Target, the hydrogenase maturation factor HypA from Hyphomicrobiales: MHELAIAQAAIELAEQAARGRRVRRVTIEVGEFSGVLPEALSFCFDLAAQGTLLDGAELDLRKISGLARCESCAAEFDVSSELATCACGATCLVYLHGRELNVKSIELFECD

Starting nanobody, numbered sequentially along the chain: EVQLVESGGGLVQAGGSLRLSCVASGIIVRDHLLAWYRQPPGNERDWVATINPIFPLEADSVKGRFTVSRDNAKNTLYLQMNSLEPEDTATYYCWDNNNKIWGQGTLVTVSS

In silico complex, binder last:
Amino acid sequence: MHELAIAQAAIELAEQAARGRRVRRVTIEVGEFSGVLPEALSFCFDLAAQGTLLDGAELDLRKISGLARCESCAAEFDVSSELATCACGATCLVYLHGRELNVKSIELFECD
Amino acid sequence: EVQLVESGGGLVQAGGSLRLSCVASGIIVRDHLLAWYRQPPGNERDWVATINPIFPLEADSVKGRFTVSRDNAKNTLYLQMNSLEPEDTATYYCWDNNNKIWGQGTLVTVSS
């Protein structure tokens, strides 16, 4: 399962960063056309976090909207997929945003 | 045999930039959890950044100034260090978490 592998990778990286402390929250940026299903990722995260330093941690998913620029007319516009067409009719587009899959931050419990 | 060889350290003025390299042999960089650590003079080794097959993450103390990345074709891990400060003076080490192997380190000295 793709989302399970993503969840496991985020947990592994967070445990490395936590260096033995318990994790309160992980924030992940997810692009609109990253191919990640947010509800599936949240489910996989909760399951994979059991027994780790992230057990019970909050997963905060932040959506990043898709943005494209036309190479023909230089127009910039929002997109929901990588199959977009510019209003001018061109399909040669540069996708500026929408593919993100990043761990933005990790919050640890203080005083532990 | 697994080996990690760091390079790119040196003397730099505050506000300057350096890029550290960690050339790996005996592993495939794409598939491992790798990290940068640093050891300031007279202090313990401190975590700087981590990357696994899916996510990079930099420590809060260097976020926005340092970026971890890799080049899978060259089997090399990088640390781009910008806006360097005297507090960044340390020996920087590459770490392979999968094999528990350290590189030999490269010295970075930031003068005011």

All structures and changes in binding described here are computed predictions, not measurements.

## Step 1: P53S

Taken on its own, P53S appears to favor binding in the prediction. Neither proline nor serine at this CDR2 position keeps a steady contact with the target, so the contacts do not explain the gain. Serine may let the loop settle more comfortably. The variant becomes the running best.

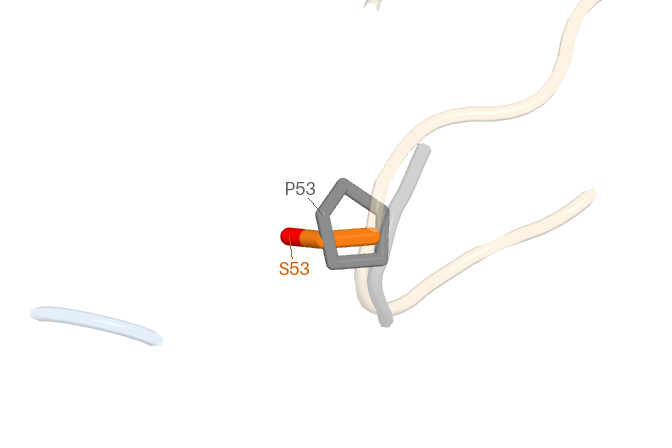
Close-up of P53S, with the old side chain gray and the new one orange; target residues, blue in these close-ups, are too distant to appear here. These views use one predicted model apiece and draw its polar contacts as dashes; the text counts only contacts that most of the models share.

## Step 2: N52M and N97T

N52M with N97T is worth a look, because it severely impairs predicted binding. In the running best, Asn52 of CDR2 hydrogen-bonds to the target's Glu12 and Ala9 backbone, while Asn97 of CDR3 rests against the target's Gln16. The variant cannot be placed reliably. Methionine cannot reproduce those hydrogen bonds, a plausible cause, but the edits are not separated. Both are dropped.

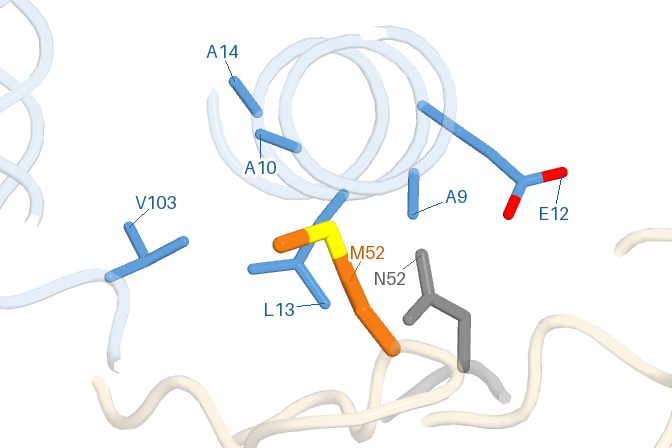
N52M, with the variant laid onto the earlier pose, beside target Ala9, Glu12 and Leu13.

## Step 3: I54P

Set against the running best, the I54P variant is predicted to bind far more weakly. Ile54 of CDR2 lies against the target's helical Ile6 and Ala9, and with proline no dependable binding mode emerges. Proline offers less hydrophobic reach and restricts the backbone, either of which could unseat the loop. Ile54 stays.

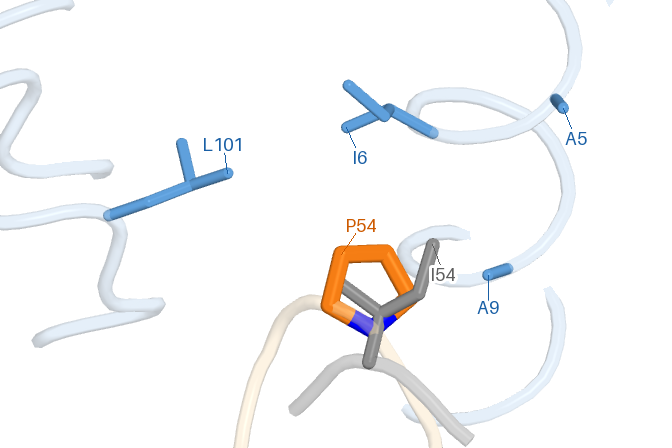
I54P beside target Ala5, Ile6, Ala9 and Leu101.

## Step 4: L33N

By itself, L33N appears to be about binding-neutral in the model. Leu33 of CDR1 leans on the target's Glu12 and Gln16, and asparagine hydrogen-bonds to both. The binder's Thr50 also gains a hydrogen bond to Gln16, but its Tyr37 loses one, and its Trp47 loses contact with target Arg19. These changes may simply offset one another. Leu33 is kept.

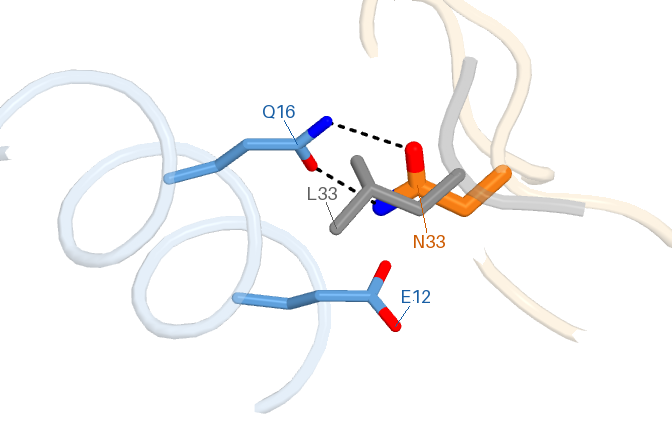
L33N beside target Glu12 and Gln16.

## Step 5: L33H, I51L and W95T

The combination of L33H, I51L and W95T merits a look, because it greatly weakens predicted binding. Beforehand, Leu33 meets the target's Glu12 and Gln16, while Ile51 of CDR2 only grazes target Leu13 and Trp95 of CDR3 grazes Gln16. Afterward, the complex is too uncertain to interpret. Removing the large tryptophan could disturb the nanobody's own structure, but no single edit can be blamed. None is retained.

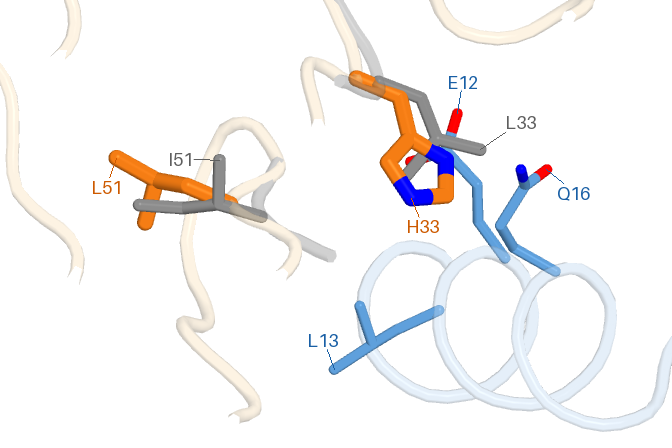
L33H and I51L beside target Glu12, Leu13 and Gln16.

## Step 6: F55T

Compared with the running best, the F55T variant is expected to bind much more weakly. Phe55 of CDR2 nestles between the target's helix (Ile6, Ala9, Ala10, Leu13) and strand (Leu101, Asn102, Val103). With threonine, the model finds no convincing placement. A small, polar side chain probably leaves this largely hydrophobic groove unfilled. Phe55 stays.

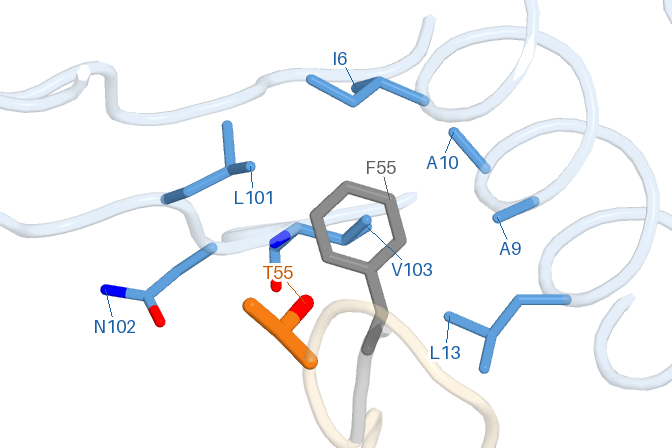
F55T, with the variant laid onto the earlier pose, among target Ile6, Ala9, Ala10, Leu13 and Leu101 to Val103.

## Step 7: N52F and F55I

Taken together, N52F and F55I appear to strongly disfavor binding in the prediction. No trustworthy complex results. Phenylalanine at 52 cannot make the side-chain hydrogen bonds to target Ala9 and Glu12, and isoleucine at 55, although hydrophobic, lacks the broad ring that spans the groove. Either loss could be responsible, and both edits are discarded.

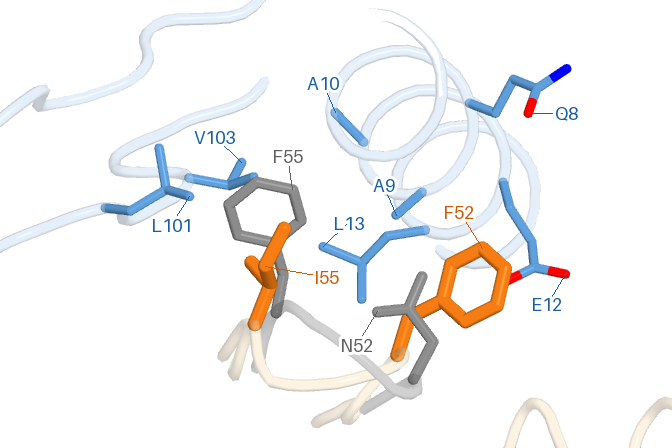
F55I and N52F, with the variant laid onto the earlier pose, near target Ala9, Glu12, Leu13, Leu101 and Val103.

## Step 8: L33I and N97Y

L33I with N97Y deserves a look, because it sharply reduces predicted binding. The original Leu33 and Asn97 both touch the target's Gln16, and Leu33 also reaches Glu12. The variant has no well-defined position on the target. Branching near the backbone at 33 or a bulky ring at 97 might crowd this patch, though the contacts cannot say which. Neither is kept.

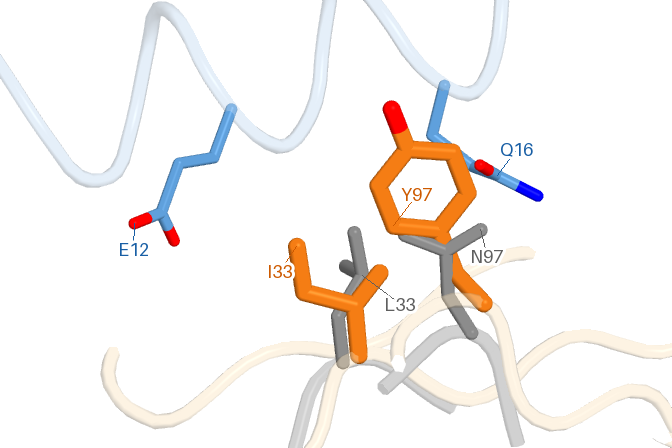
L33I and N97Y beside target Glu12 and Gln16.

## Step 9: I54L, P56S and N98R

So, the I54L, P56S and N98R variant versus the running best: the variant is predicted to bind tighter. In CDR2, Leu54 covers target Ile6 and Ala9 as isoleucine did, and Ser56, like proline, only brushes target Leu13 and Val103. Position 98 in CDR3 has no steady contact before or after. The binder's Asn52 newly rests against Leu13, hinting at a better-seated loop, but the gain cannot be assigned to one edit. All three are carried forward.

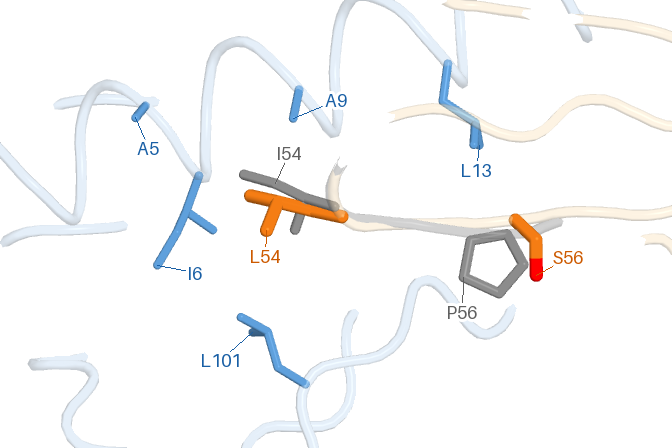
I54L and P56S near target Ile6, Ala9, Leu13 and Leu101.

## Step 10: N52L, L54K and L57E

As a group, N52L, L54K and L57E appear to disfavor binding heavily in the model. The nanobody moves to a different pose. Leu52 meets target Ala40 in place of Ala9, Glu12 and Leu13, and Lys54 has no steady partner. Leu57 of CDR2 formerly lay against target Leu13 and Ile106, whereas Glu57 hydrogen-bonds to the Met1 backbone and touches Leu4. Charges at hydrophobic contacts, together with the loss of Asn52, probably make the original site unfavorable. The edits are dropped.

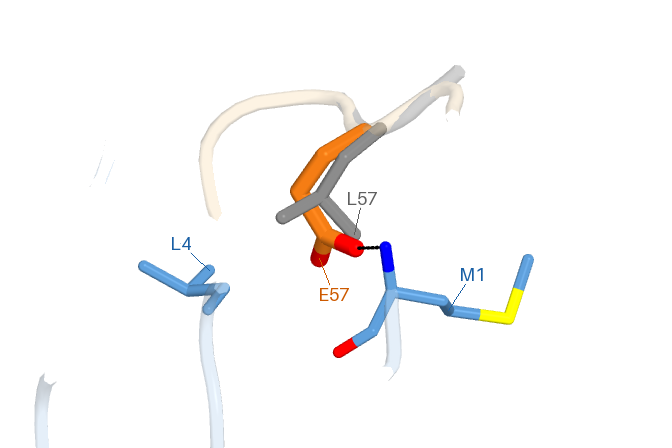
L57E, with the old binder laid onto the new pose, beside target Met1 and Leu4.

## Step 11: H32S and N97D

H32S with N97D is worth a look, because it improves predicted binding. Position 32 in CDR1 has no steady target contact with either side chain. Asp97 sits firmly against target Gln16, which Asn97 by this point only skims. Elsewhere, the binder's Thr50 gains a hydrogen bond to Gln16, Phe55 gains contact with Leu13, and Tyr37 with Arg19, although Asp46 loses its salt bridge to Arg19. A snugger fit along the helix may outweigh that loss. Both edits join the running best, their separate effects unknown.

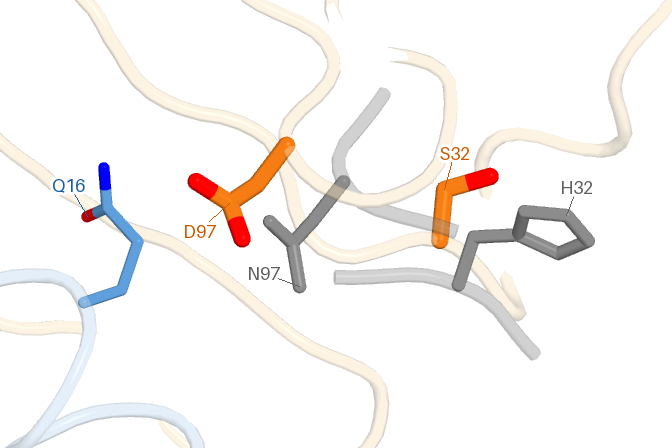
N97D and H32S, shown with target Gln16.

## Step 12: F55Y and S56P

Relative to the running best, the F55Y and S56P variant is computed to bind far more weakly. No credible arrangement is found. Position 56 barely reaches the target and held proline in earlier designs, so suspicion falls on Tyr55, whose hydroxyl may be poorly accommodated in the hydrophobic groove. That remains an inference from a paired change. Neither edit is kept.

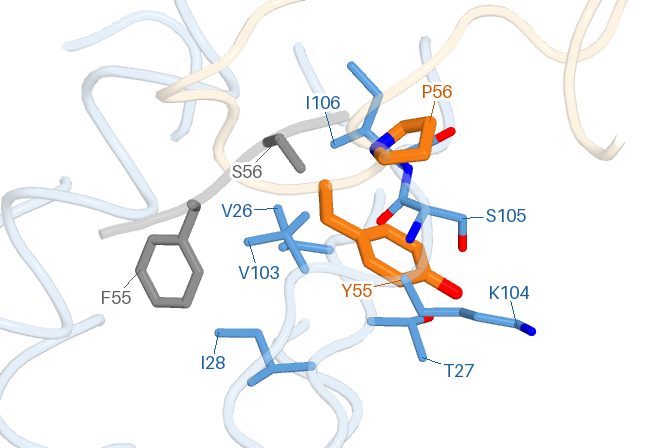
F55Y and S56P, with the variant laid onto the earlier pose, near target Val26 to Ile28 and Val103 to Ile106.

## Step 13: S56F and D97L

Taken together, S56F and D97L appear to disfavor binding in the prediction. Phe56 only grazes target Leu13 and Val103, as serine does, and Leu97 keeps the contact with target Gln16. The binder's Tyr37 loses its contact with Arg19. The added hydrophobic bulk finds no new partner, but the contacts explain little of the decline. Ser56 and Asp97 remain.

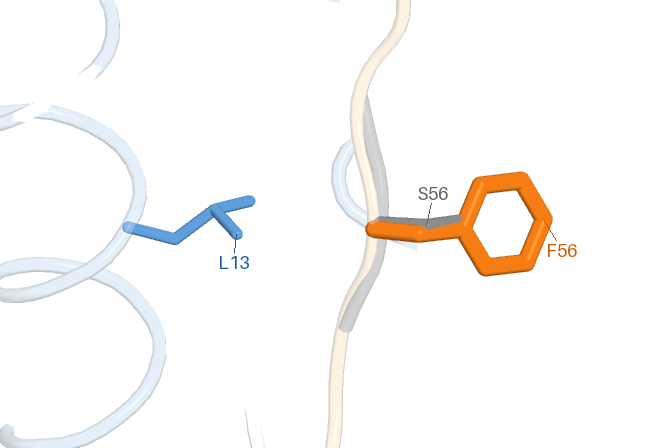
S56F beside target Leu13.

## Step 14: L33H and L57F

L33H with L57F merits attention, because it impairs predicted binding. His33 adds hydrogen bonds to target Glu12 and Gln16, and Phe57 adds Ser105 to leucine's contacts with Leu13, Val103 and Ile106. The binder's Asp46 also regains its salt bridge to Arg19. However, its Asn52 loses both the Glu12 hydrogen bond and the Leu13 contact, and Tyr37 leaves Arg19. The new side chains may make their contacts at the expense of more valuable ones. Both edits are set aside.

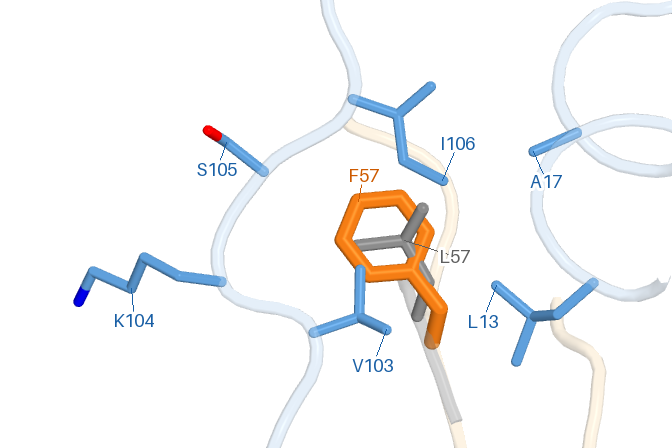
L57F beside target Leu13, Ala17 and Val103 to Ile106.

## Step 15: N52F and F55L

So, the N52F and F55L variant versus the running best: the variant is predicted to bind much more weakly. Its placement is unresolved. As in step 7, the pair removes the side chain that hydrogen-bonds to target Ala9 and Glu12 along with the ring that fills the groove. Leucine in place of isoleucine does not rescue the combination, and it is discarded.

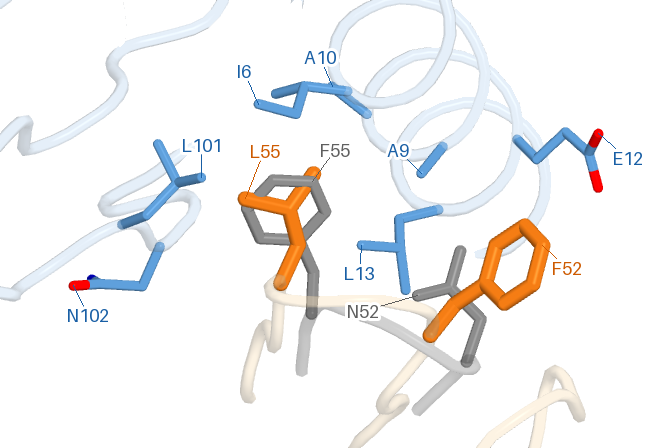
F55L and N52F near target Ile6, Ala9, Glu12, Leu13 and Leu101.

## Step 16: I51H and F55L

In combination, I51H and F55L appear to disfavor binding in the model. His51 skims target Leu13 as isoleucine does. Leu55 stays in the groove but no longer reaches target Ile6 or Asn102, and the binder's Leu54 also loses Ile6, while Leu57 gains Ser105. Leucine thus seems only a partial substitute for phenylalanine. The milder decline than in step 15 suggests that N52F contributed there. Neither edit is carried forward.

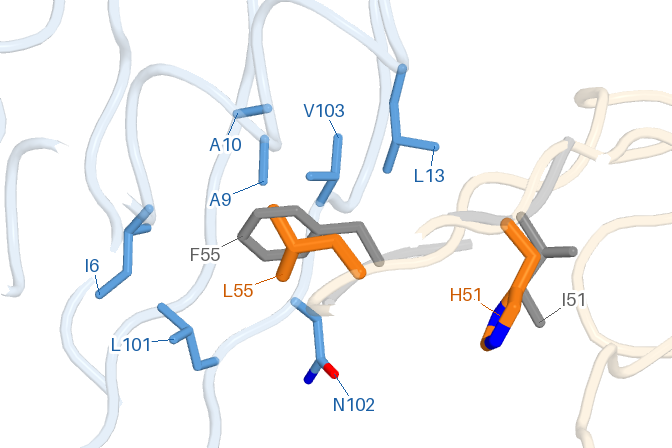
F55L and I51H near target Ile6, Ala9, Ala10, Leu13 and Leu101 to Val103.

## The resulting design

The best design overall comes from step 11 and carries H32S, P53S, I54L, P56S, N97D and N98R. It is predicted to bind far better than the starting nanobody, with a confidently modelled interface.

Final sequence: EVQLVESGGGLVQAGGSLRLSCVASGIIVRDSLLAWYRQPPGNERDWVATINSLFSLEADSVKGRFTVSRDNAKNTLYLQMNSLEPEDTATYYCWDDRNKIWGQGTLVTVSS

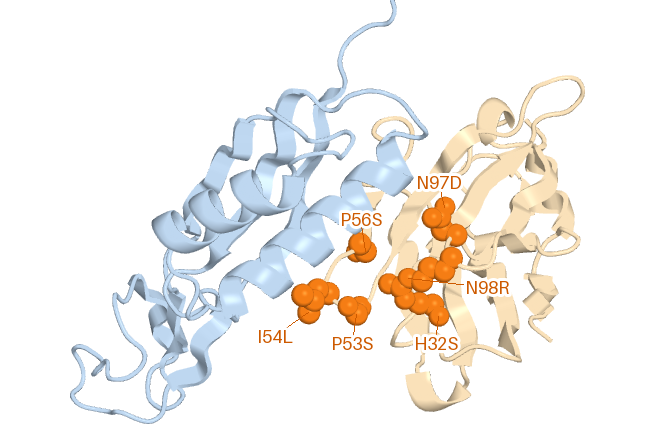
The whole final complex, with the target pale blue, the binder pale orange and side chains that differ from the start as orange spheres.

## What the predictions favor

The predictions favor a hydrophobic CDR2 seated between the target's helix and strand. Phe55 is central, and every variant replacing it fares worse, whether with a polar, an aliphatic or a hydroxyl-bearing aromatic side chain, although only threonine is tried alone. Beside it, leucine or isoleucine at 54 covers target Ile6 and Ala9, and Leu57 covers Leu13, Val103 and Ile106. Asn52 supplies hydrogen bonds to the Ala9 backbone and Glu12. Each hydrophobic replacement there, always made alongside other edits, accompanies a large predicted loss.

The polar side of the helix is best met by mostly polar partners. The binder's Tyr37 and Thr50 hydrogen-bond to Gln16, Asp97 rests against it, and Arg98 forms a salt bridge with Glu12 in the final model. Position 33 accepts leucine or asparagine about equally. At the edges, framework Trp47 lies against target Ala17 and Arg19, and Lys63 hydrogen-bonds to the Lys104 backbone.

The models also favor designs with serine in place of proline at 53 and 56, though only P53S is isolated. They argue against proline at 54, charges at 54 and 57 together, and added bulk or hydrogen bonds that come at the cost of existing contacts.